Mutating a minibinder against an archaeal CBS domain-containing protein

Target, a CBS domain-containing protein from Archaea: MIVKDIMHTVTKISSNLSISKVAEIMDEKSIGSVLIEEDNEVIGIATERDILRKVVARGSNPDELKIRRIMTPDIITIDLNEDAVEAGRIMEQNKIRRIVVTENGKIVGIVTANSIAKNLKYVMARDTSKYVRPEY

Starting binder, 63 residues: MTNVDMVKILLGAARRQPKNKEIFSYARLYKGIIRLAPMDDPDEKEYNEIAKLLEEILEIGSQ

Predicted structure:
């Protein structure tokens, strides 16, 4: 199973949007993360958890703050043809739940720890096939 | 075949090959991935069962 098989589409938004507007977009689209764009370049990622922890929990006003203020600027990427196990390894090593997916350096999607966990039997199949032919 | 069934197969392999370090390397990785999954996911019960099975595998490897 490769990353392409379990990746999701990604929503890109302007770095100049207020946190309130970004939360509204997340709600309308039923999505938990967005990529932050500035000058046609992705410069970071923001999640519902970022809004919860960095805005709501701190009592900040989401109308008065721009999303760039709370985004994570370091984007970790993986190629869409990589094994899904390798995405899981990167997530575990870096303690992150999401990785940006690229094709020839271009961002095409996102893969999540939840997507790997839901498909664990397929992710495991290559690693375990030599041990586990059932005797039925 | 379910996700749980696949992990049970790996547990069986760990019991048959308790010196095969590759099995325990897989188990450690898969446990780390399951721990990253959201706590309020509808599949939480399944993830908890998988985590328990992976811990059993790792216990074999620690002996």
């Amino acid at each position: 199973m490769i990353v392409k098989d379990i990746m999701h589409t990604v929503t890109k938004i302007s770095s100049n949007l207020s946190i309130s507007k970004v939360a509204e977009i997340m709600d309308e689209k039923s999505i938990g993360s967005v990529l932050i764009e500035e000058d046609n370049e992705v410069i970071g990622i923001a999640t519902e958890r970022d809004i919860l922890r960095k805005v709501v929990a701190r009592g900040s006003n989401p109308d008065e703050l721009k999303i760039r203020r709370i985004m994570t600027p370091d984007i970790i990427t993986i190629d869409l043809n990589e094994d899904a196990v390798e995405a899981g390894r990167i997530m575990e090593q870096n303690k992150i739940r999401r990785i940006v997916v690229t094709e020839n350096g271009k961002i095409v999607g996102i893969v999540t720890a939840n997507s790997i966990a839901k498909n664990l039997k397929y992710v495991m199949a290559r690693d375990t096939s030599k041990y586990v032919r059932p005797e039925y | 075949m379910t996700n749980v069934d696949m992990v049970k197969i790996l547990l069986g392999a760990a019991r048959r090959q308790p010196k095969n370090k590759e099995i325990f390397s897989y188990a450690r990785l898969y446990k780390g991935i399951i721990r990253l999954a959201p706590m309020d996911d509808p599949d939480e019960k399944e993830y908890n069962e998988i985590a328990k099975l992976l811990e059993e595998i790792l216990e074999i490897g620690s002996q």

The three-helix binder lies against a mostly helical site, spanning target Ala113 to Tyr131, target Gly88 to Met91, and the loop around target Arg97. Every structure and outcome here is a computed view of the interface, not a laboratory measurement.

Each round mutates the template, the best design so far, and only improvements carry forward. Residues belong to the binder unless marked as the target's.

Q: Round 1 makes Tyr30Phe in helix 2. The tyrosine rests on target Leu120 and Met124 and hydrogen-bonds to target Asp127. Is the variant predicted to bind more strongly or weakly than the template?

A: Neither, it is about on par. Phe30 loses the hydrogen bond but adds target Val123 to its nonpolar contacts, which may compensate.

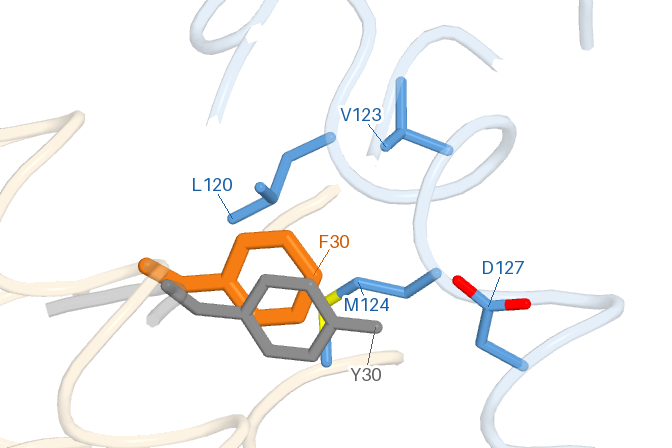
Tyr30Phe near target Leu120, Met124 and Asp127, with the old side chain gray, the new one orange and target residues blue. Here and below, any dashes link polar atoms that lie close in one sampled model; the discussion ignores those that don't recur across predictions.

Q: Round 2 combines Asn3His, Arg16Glu, Tyr26Leu and Asp43Asn. Asn3, in helix 1, hydrogen-bonds to the backbone of target Ala117, Lys118, Leu120 and Lys121. Arg16 grazes target Tyr131, Tyr26 touches target Asp127, and Asp43 pairs with target Lys118. Does this compromise predicted binding?

A: Yes, severely, and the binder cannot be placed reliably. Losing Asn3's backbone bonds is a plausible but unisolated cause.

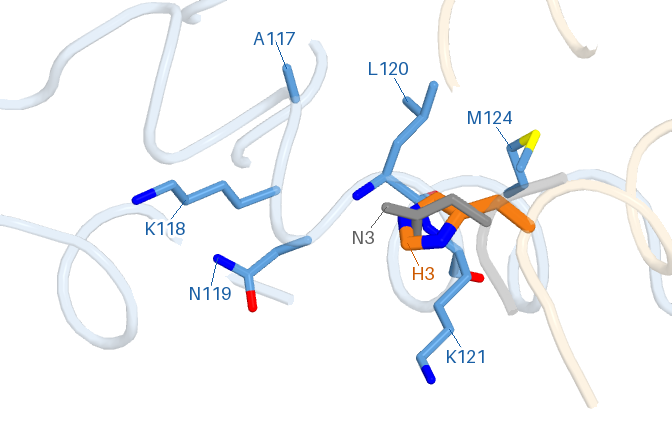
Asn3His beside target Ala117 to Lys121.

Q: Round 3 makes Tyr47Phe in helix 3. The tyrosine hydrogen-bonds to target Asn114 and touches target Ala117. Does predicted binding match, exceed or fall short of the template's?

A: It exceeds it, and Tyr47Phe carries forward. Phe47 lies against target Ala117 and Lys118, suggesting that nonpolar packing serves better here than the hydroxyl.

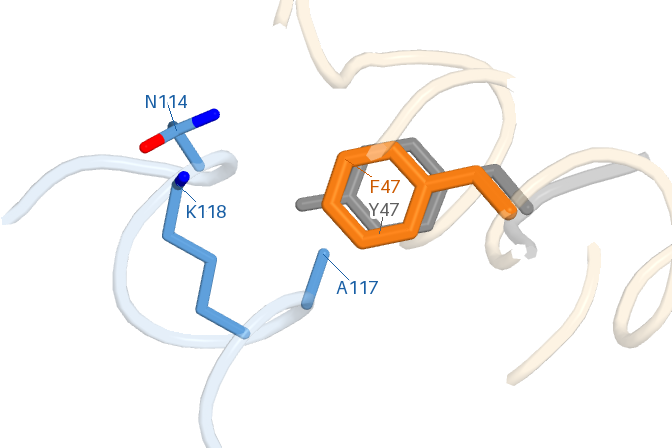
Tyr47Phe with target Asn114, Ala117 and Lys118.

Q: Round 4 combines Thr2Trp, Met6Phe, Arg16Tyr and Ile33Ala. Thr2 brushes target Lys121, Met6 contacts target Lys121 and Met124, Arg16 bonds to target Tyr131's backbone, and Ile33 meets target Gly88 and Ile116. Is predicted binding stronger or weaker?

A: Far weaker, with no dependable docking. Shrinking Ile33 or crowding position 6 could spoil the fit, but their effects cannot be separated.

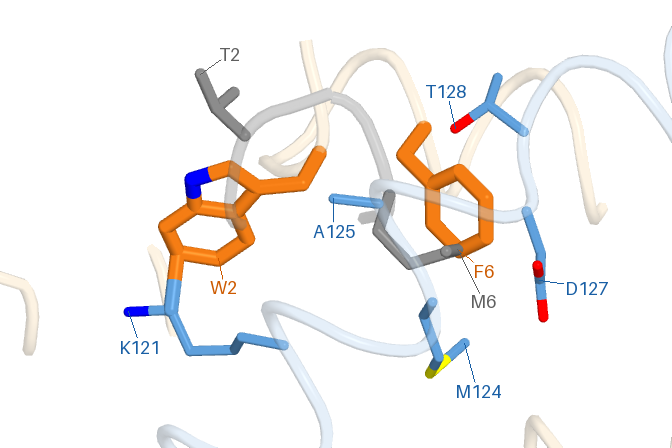
Met6Phe and Thr2Trp near target Lys121 and Met124.

Q: Round 5 makes Glu22Asp, Tyr26Leu and Tyr30Leu in helix 2, plus Asn48Gln off the interface. Glu22 engages target Lys130 and Tyr131, both tyrosines meet target Asp127, and Tyr30 also covers target Leu120 and Met124. Does predicted binding suffer?

A: Yes. Asp22 only grazes target Tyr131, Leu26 loses steady contact, and Leu30 keeps just target Met124. The shorter side chains may together give up too much reach.

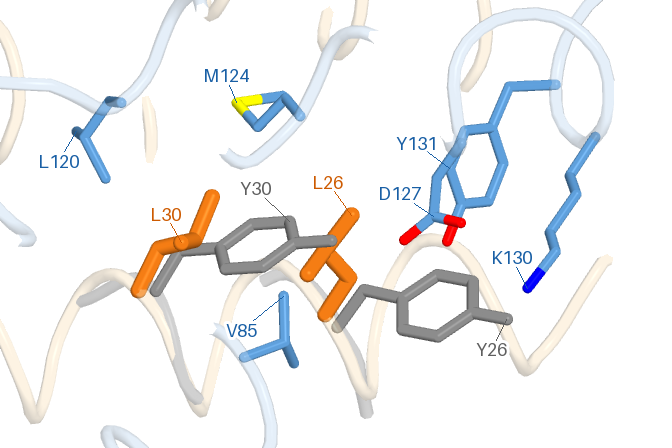
Tyr30Leu and Tyr26Leu near target Met124, Asp127 and Tyr131.

Q: Round 6 makes Arg28Gln at a helix 2 position without lasting target contact. Does the variant retain, exceed or fall short of the template's predicted binding?

A: It retains it. Gln28 also stays clear of the target, which probably explains the tolerance.

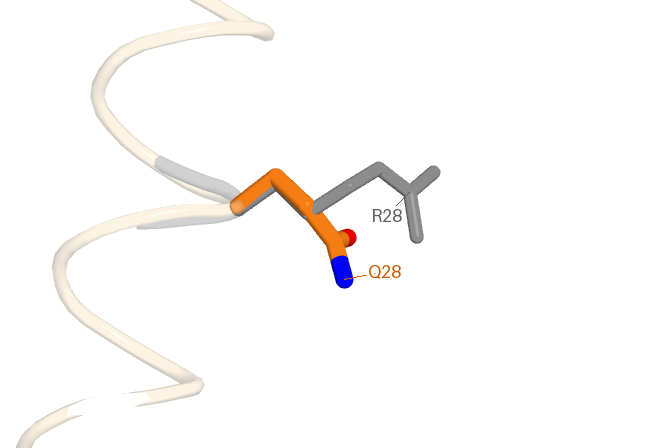
Arg28Gln, with no target residue nearby.

Q: Round 7 combines Asn20Gln, Tyr30Arg, Pro38Gln and Asp43Glu. The original residues contact, respectively, target Tyr131; Leu120, Met124 and Asp127; Asn114; and Lys118. Is a stronger or weaker binder expected?

A: Much weaker, with no trustworthy placement. A charged Arg30 beside nonpolar target residues is one suspect among the four.

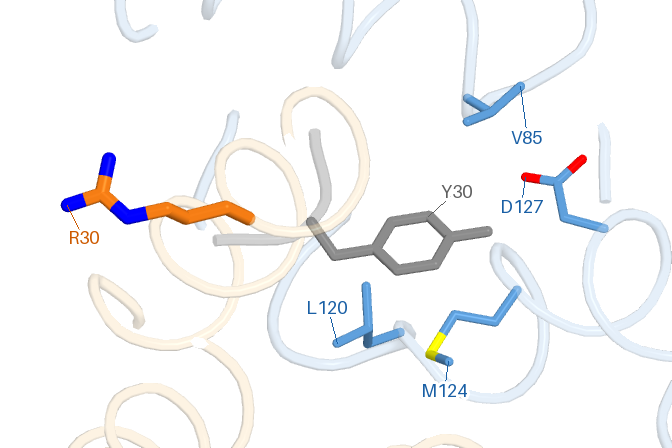
Tyr30Arg overlaid on the earlier pose, near target Leu120, Met124 and Asp127.

Q: Round 8 makes Tyr30Leu alone, replacing the side chain that meets target Leu120, Met124 and Asp127. Does it compromise predicted binding?

A: No, it is an improvement and joins the template. Leu30 touches only target Met124, while Met6 gains target Thr128 and contacts around target Tyr131 rearrange. These shifts do not clearly explain the gain. Round 5's decline evidently involves its other mutations.

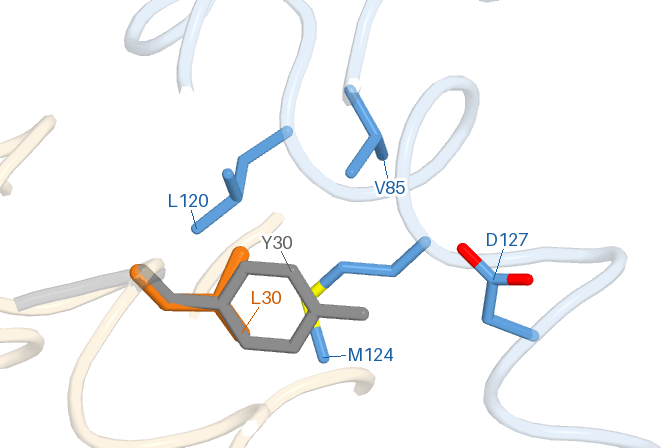
Tyr30Leu with target Val85, Leu120, Met124 and Asp127.

Q: Round 9 makes Ser62Lys at the end of helix 3, outside the interface. Does modelled binding match, exceed or fall short of the template's?

A: It matches it, probably because the lysine finds no target partner either.

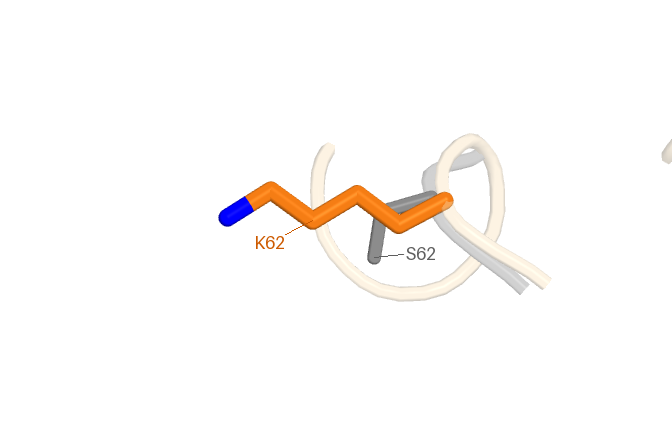
Ser62Lys, with no target residue in range.

Q: Round 10 makes Leu30Phe, where leucine rests on target Met124. Is predicted binding stronger or weaker?

A: Far weaker, although Phe30 reaches target Leu120, Val123 and Met124. Gln17 and Glu22 release target Tyr131 while Arg16 picks it up. The contacts leave the size of the drop unexplained.

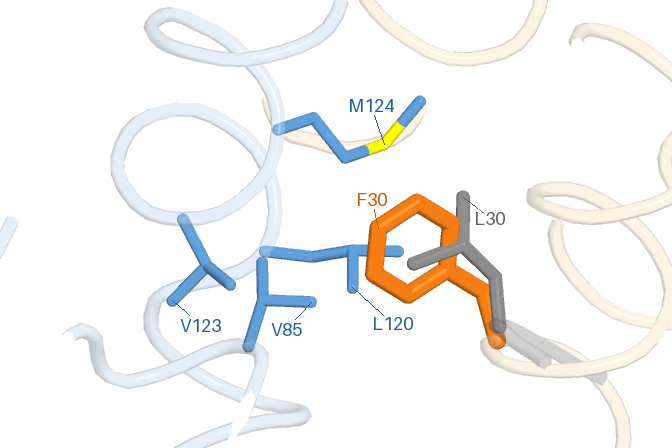
Leu30Phe with target Leu120, Val123 and Met124.

Q: Round 11 makes Ile33Gln in helix 2, where isoleucine sits against target Gly88 and Ile116. Does this compromise modelled binding?

A: Yes, greatly, leaving the complex uncertain. A polar amide probably finds too few hydrogen-bond partners in this nonpolar spot.

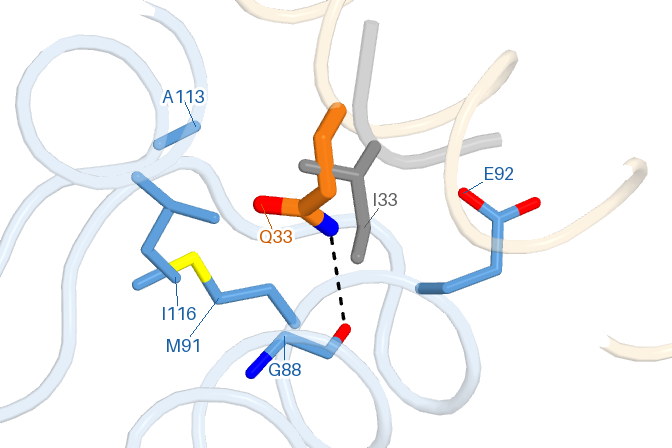
Ile33Gln near target Gly88, Met91 and Ile116.

Q: Round 12 makes Met6Arg in helix 1, where methionine lies along target Lys121, Met124 and Thr128. Does predicted binding hold, rise or fall short?

A: It falls far short, and no reliable arrangement emerges. Arginine likely disrupts nonpolar packing and brings positive charge close to target Lys121.

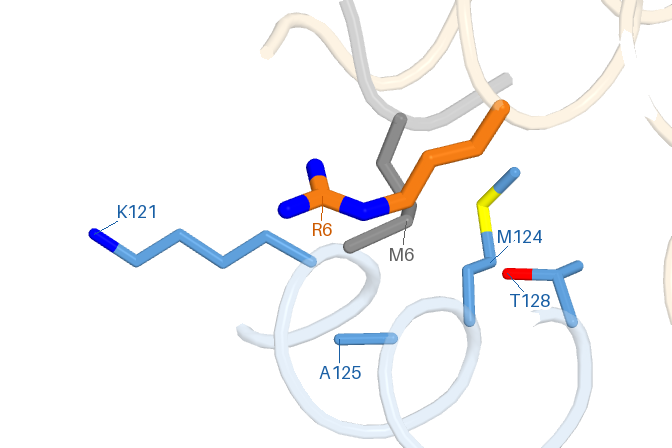
Met6Arg with target Lys121, Met124 and Thr128.

Q: Round 13 makes Leu29Asn in helix 2, where leucine leans on target Arg89. Is the variant expected to be stronger or weaker?

A: Weaker. Asn29 still touches target Arg89 and adds a hydrogen bond to target Val85's backbone. That bond may not repay the cost of stripping water from the amide.

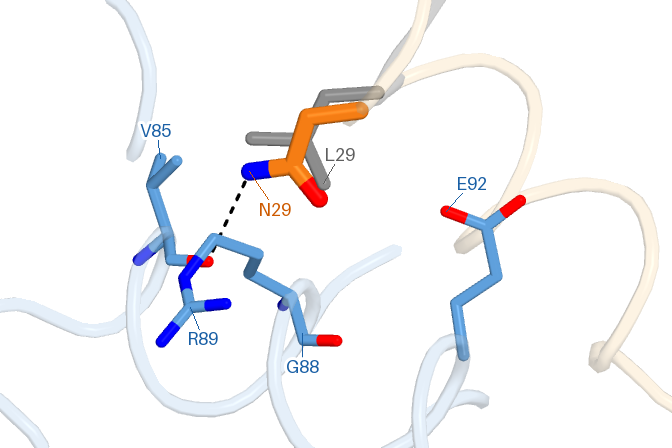
Leu29Asn near target Val85 and Arg89.

Q: Round 14 makes Asp41Glu in a loop. The aspartate hydrogen-bonds to target Asn114 and forms a salt bridge with target Lys118. Is predicted binding compromised?

A: No, it matches the template. Glu41 keeps neither interaction, suggesting that they add little net stability.

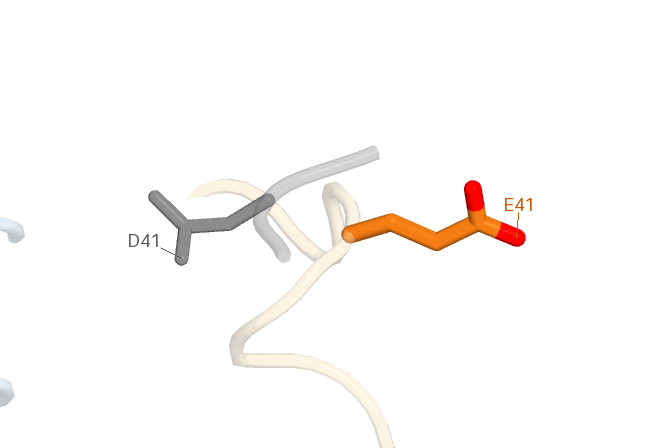
Asp41Glu, with the old binder overlaid on the new pose and no target residue nearby.

Q: Round 15 combines Ser25Ala, Arg28Gln, Pro38Leu and Met39Glu in helix 2. Only Pro38 has a steady partner, target Asn114. Does the variant retain, exceed or fall short of the template's predicted binding?

A: It exceeds it, and all four carry forward. Glu39 forms salt bridges with target Arg49 and Arg97, while the other three make no lasting contact. Nearby, Ala37 gains target Ala113 and Asp40 gains target Arg97. Charge pairing is a plausible reason, though Met39Glu is not tested alone.

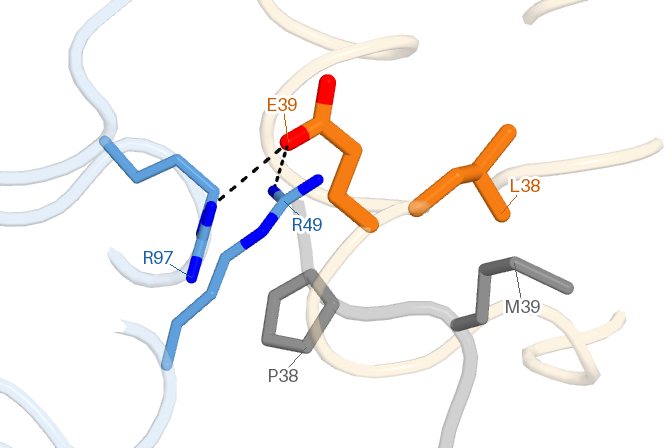
Met39Glu and Pro38Leu with target Arg49 and Arg97, the old binder overlaid on the new pose.

Q: Round 16 makes Ile34Lys in helix 2, where isoleucine covers target Ala117. Is computed binding stronger or weaker?

A: Far weaker, with no convincing docking. Burying a charge against this nonpolar surface is probably costly.

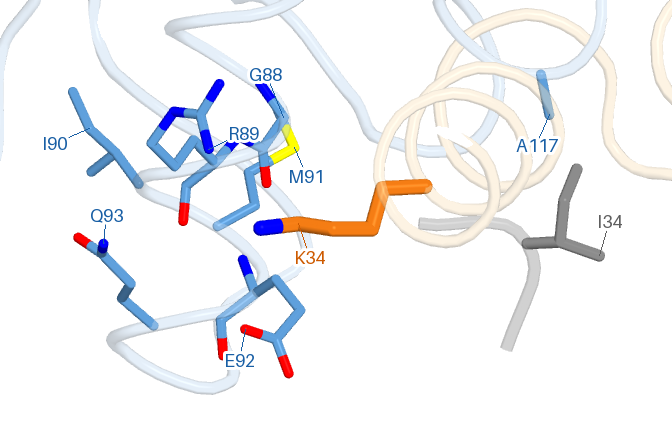
Ile34Lys overlaid on the earlier pose, with target Gly88 to Gln93 and Ala117.

Q: Round 17 makes Leu30Trp, where leucine contacts target Met124. Does it compromise predicted binding?

A: No, it is about level, so leucine stays. Trp30 spreads across target Ile116, Leu120, Val123 and Met124 without evident benefit. Bulk alone therefore seems unable to explain round 10, although the template has since changed.

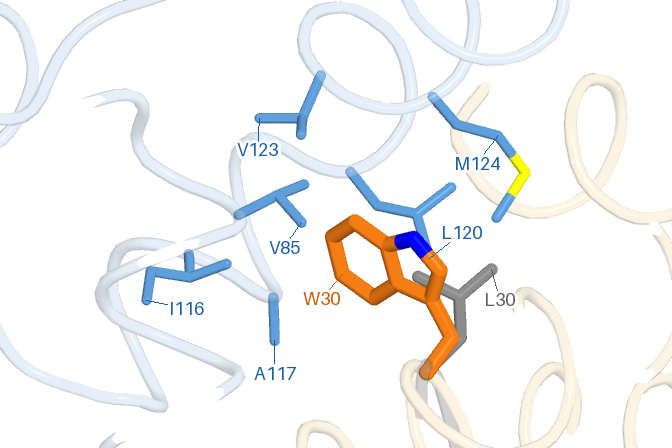
Leu30Trp with target Ile116, Leu120, Val123 and Met124.

Q: Round 18 combines Thr2Trp, Asn3Glu, Leu29Glu and Leu36Asp. Thr2 skims target Lys121, Asn3 bonds to the nearby target backbone, Leu29 meets target Arg89, and Leu36 nestles against target Met91 and Lys95 to Arg97. Does predicted binding hold, rise or fall short?

A: It falls far short, and the binder's position is unresolved. The acids may sacrifice backbone bonds and leucine packing despite the positive charges nearby, but no single mutation can be blamed.

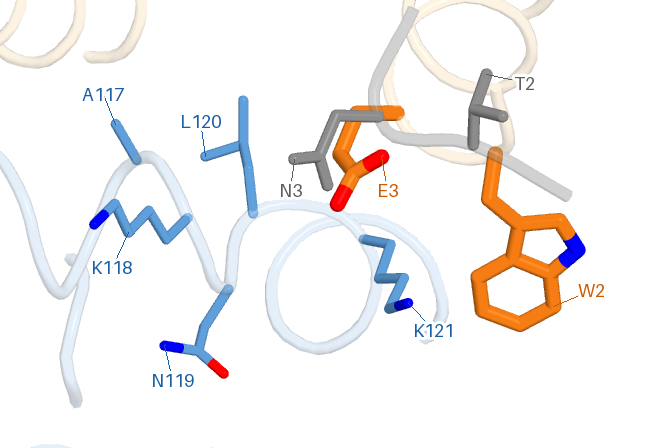
Asn3Glu and Thr2Trp beside target Ala117 to Lys121.

Q: Round 19 combines Gln17Arg, Leu36Val, Phe47Leu and Ile50Leu. Gln17 grazes target Tyr131, and Leu36 meets target Met91 and Lys95 to Arg97. Phe47 covers target Asn114, Ala117 and Lys118, and Ile50 touches target Leu120. Is predicted binding stronger or weaker?

A: Far weaker. The binder shifts, and none of the new residues holds a steady contact. Three swaps preserve nonpolar character, hinting that shape matters too, though their individual effects are unknown.

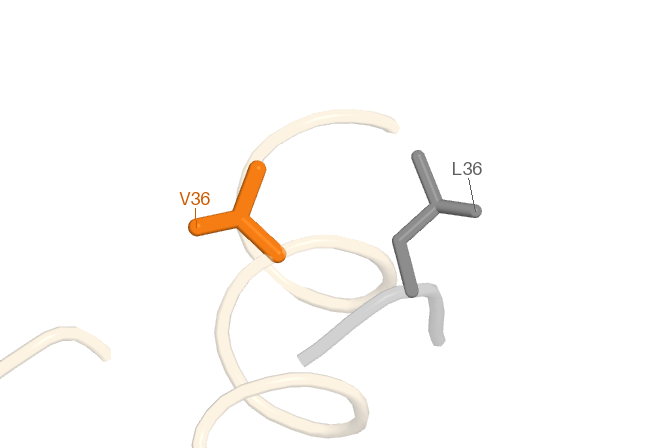
Leu36Val, with the old binder overlaid on the new pose and no target residue in range.

The best design comes from round 15 and is predicted to bind far better than the start. It carries Ser25Ala, Arg28Gln, Tyr30Leu, Pro38Leu, Met39Glu and Tyr47Phe.

Final binder: MTNVDMVKILLGAARRQPKNKEIFAYAQLLKGIIRLALEDDPDEKEFNEIAKLLEEILEIGSQ

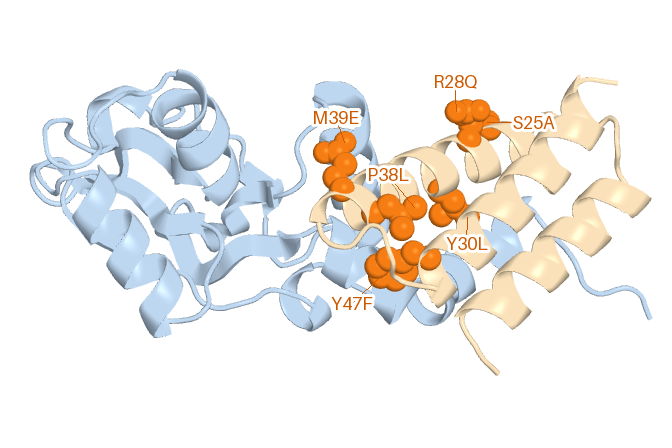
The final complex, with the target pale blue, the binder pale orange and side chains that differ from the start as orange spheres.

The predictions favor a nonpolar face against this target's helices: Met6 and Leu30 on target Met124, Leu29 on target Arg89, Ile33 on target Gly88 and Ile116, and Ile34 and Phe47 on target Ala117. At position 30, leucine outperforms tyrosine and phenylalanine, and tryptophan matches it. With less certainty, because the evidence comes from combined mutations, they favor Asn3 for bonding to the target backbone, Leu36 against target Met91 and the adjoining loop, and an acidic residue 39 facing target Arg49 and Arg97.

Positions 28, 41 and 62 tolerate the changes tried. The predictions argue against polar or charged replacements at positions 6, 29, 33 and 34, and against choosing a side chain merely because it touches more of the target.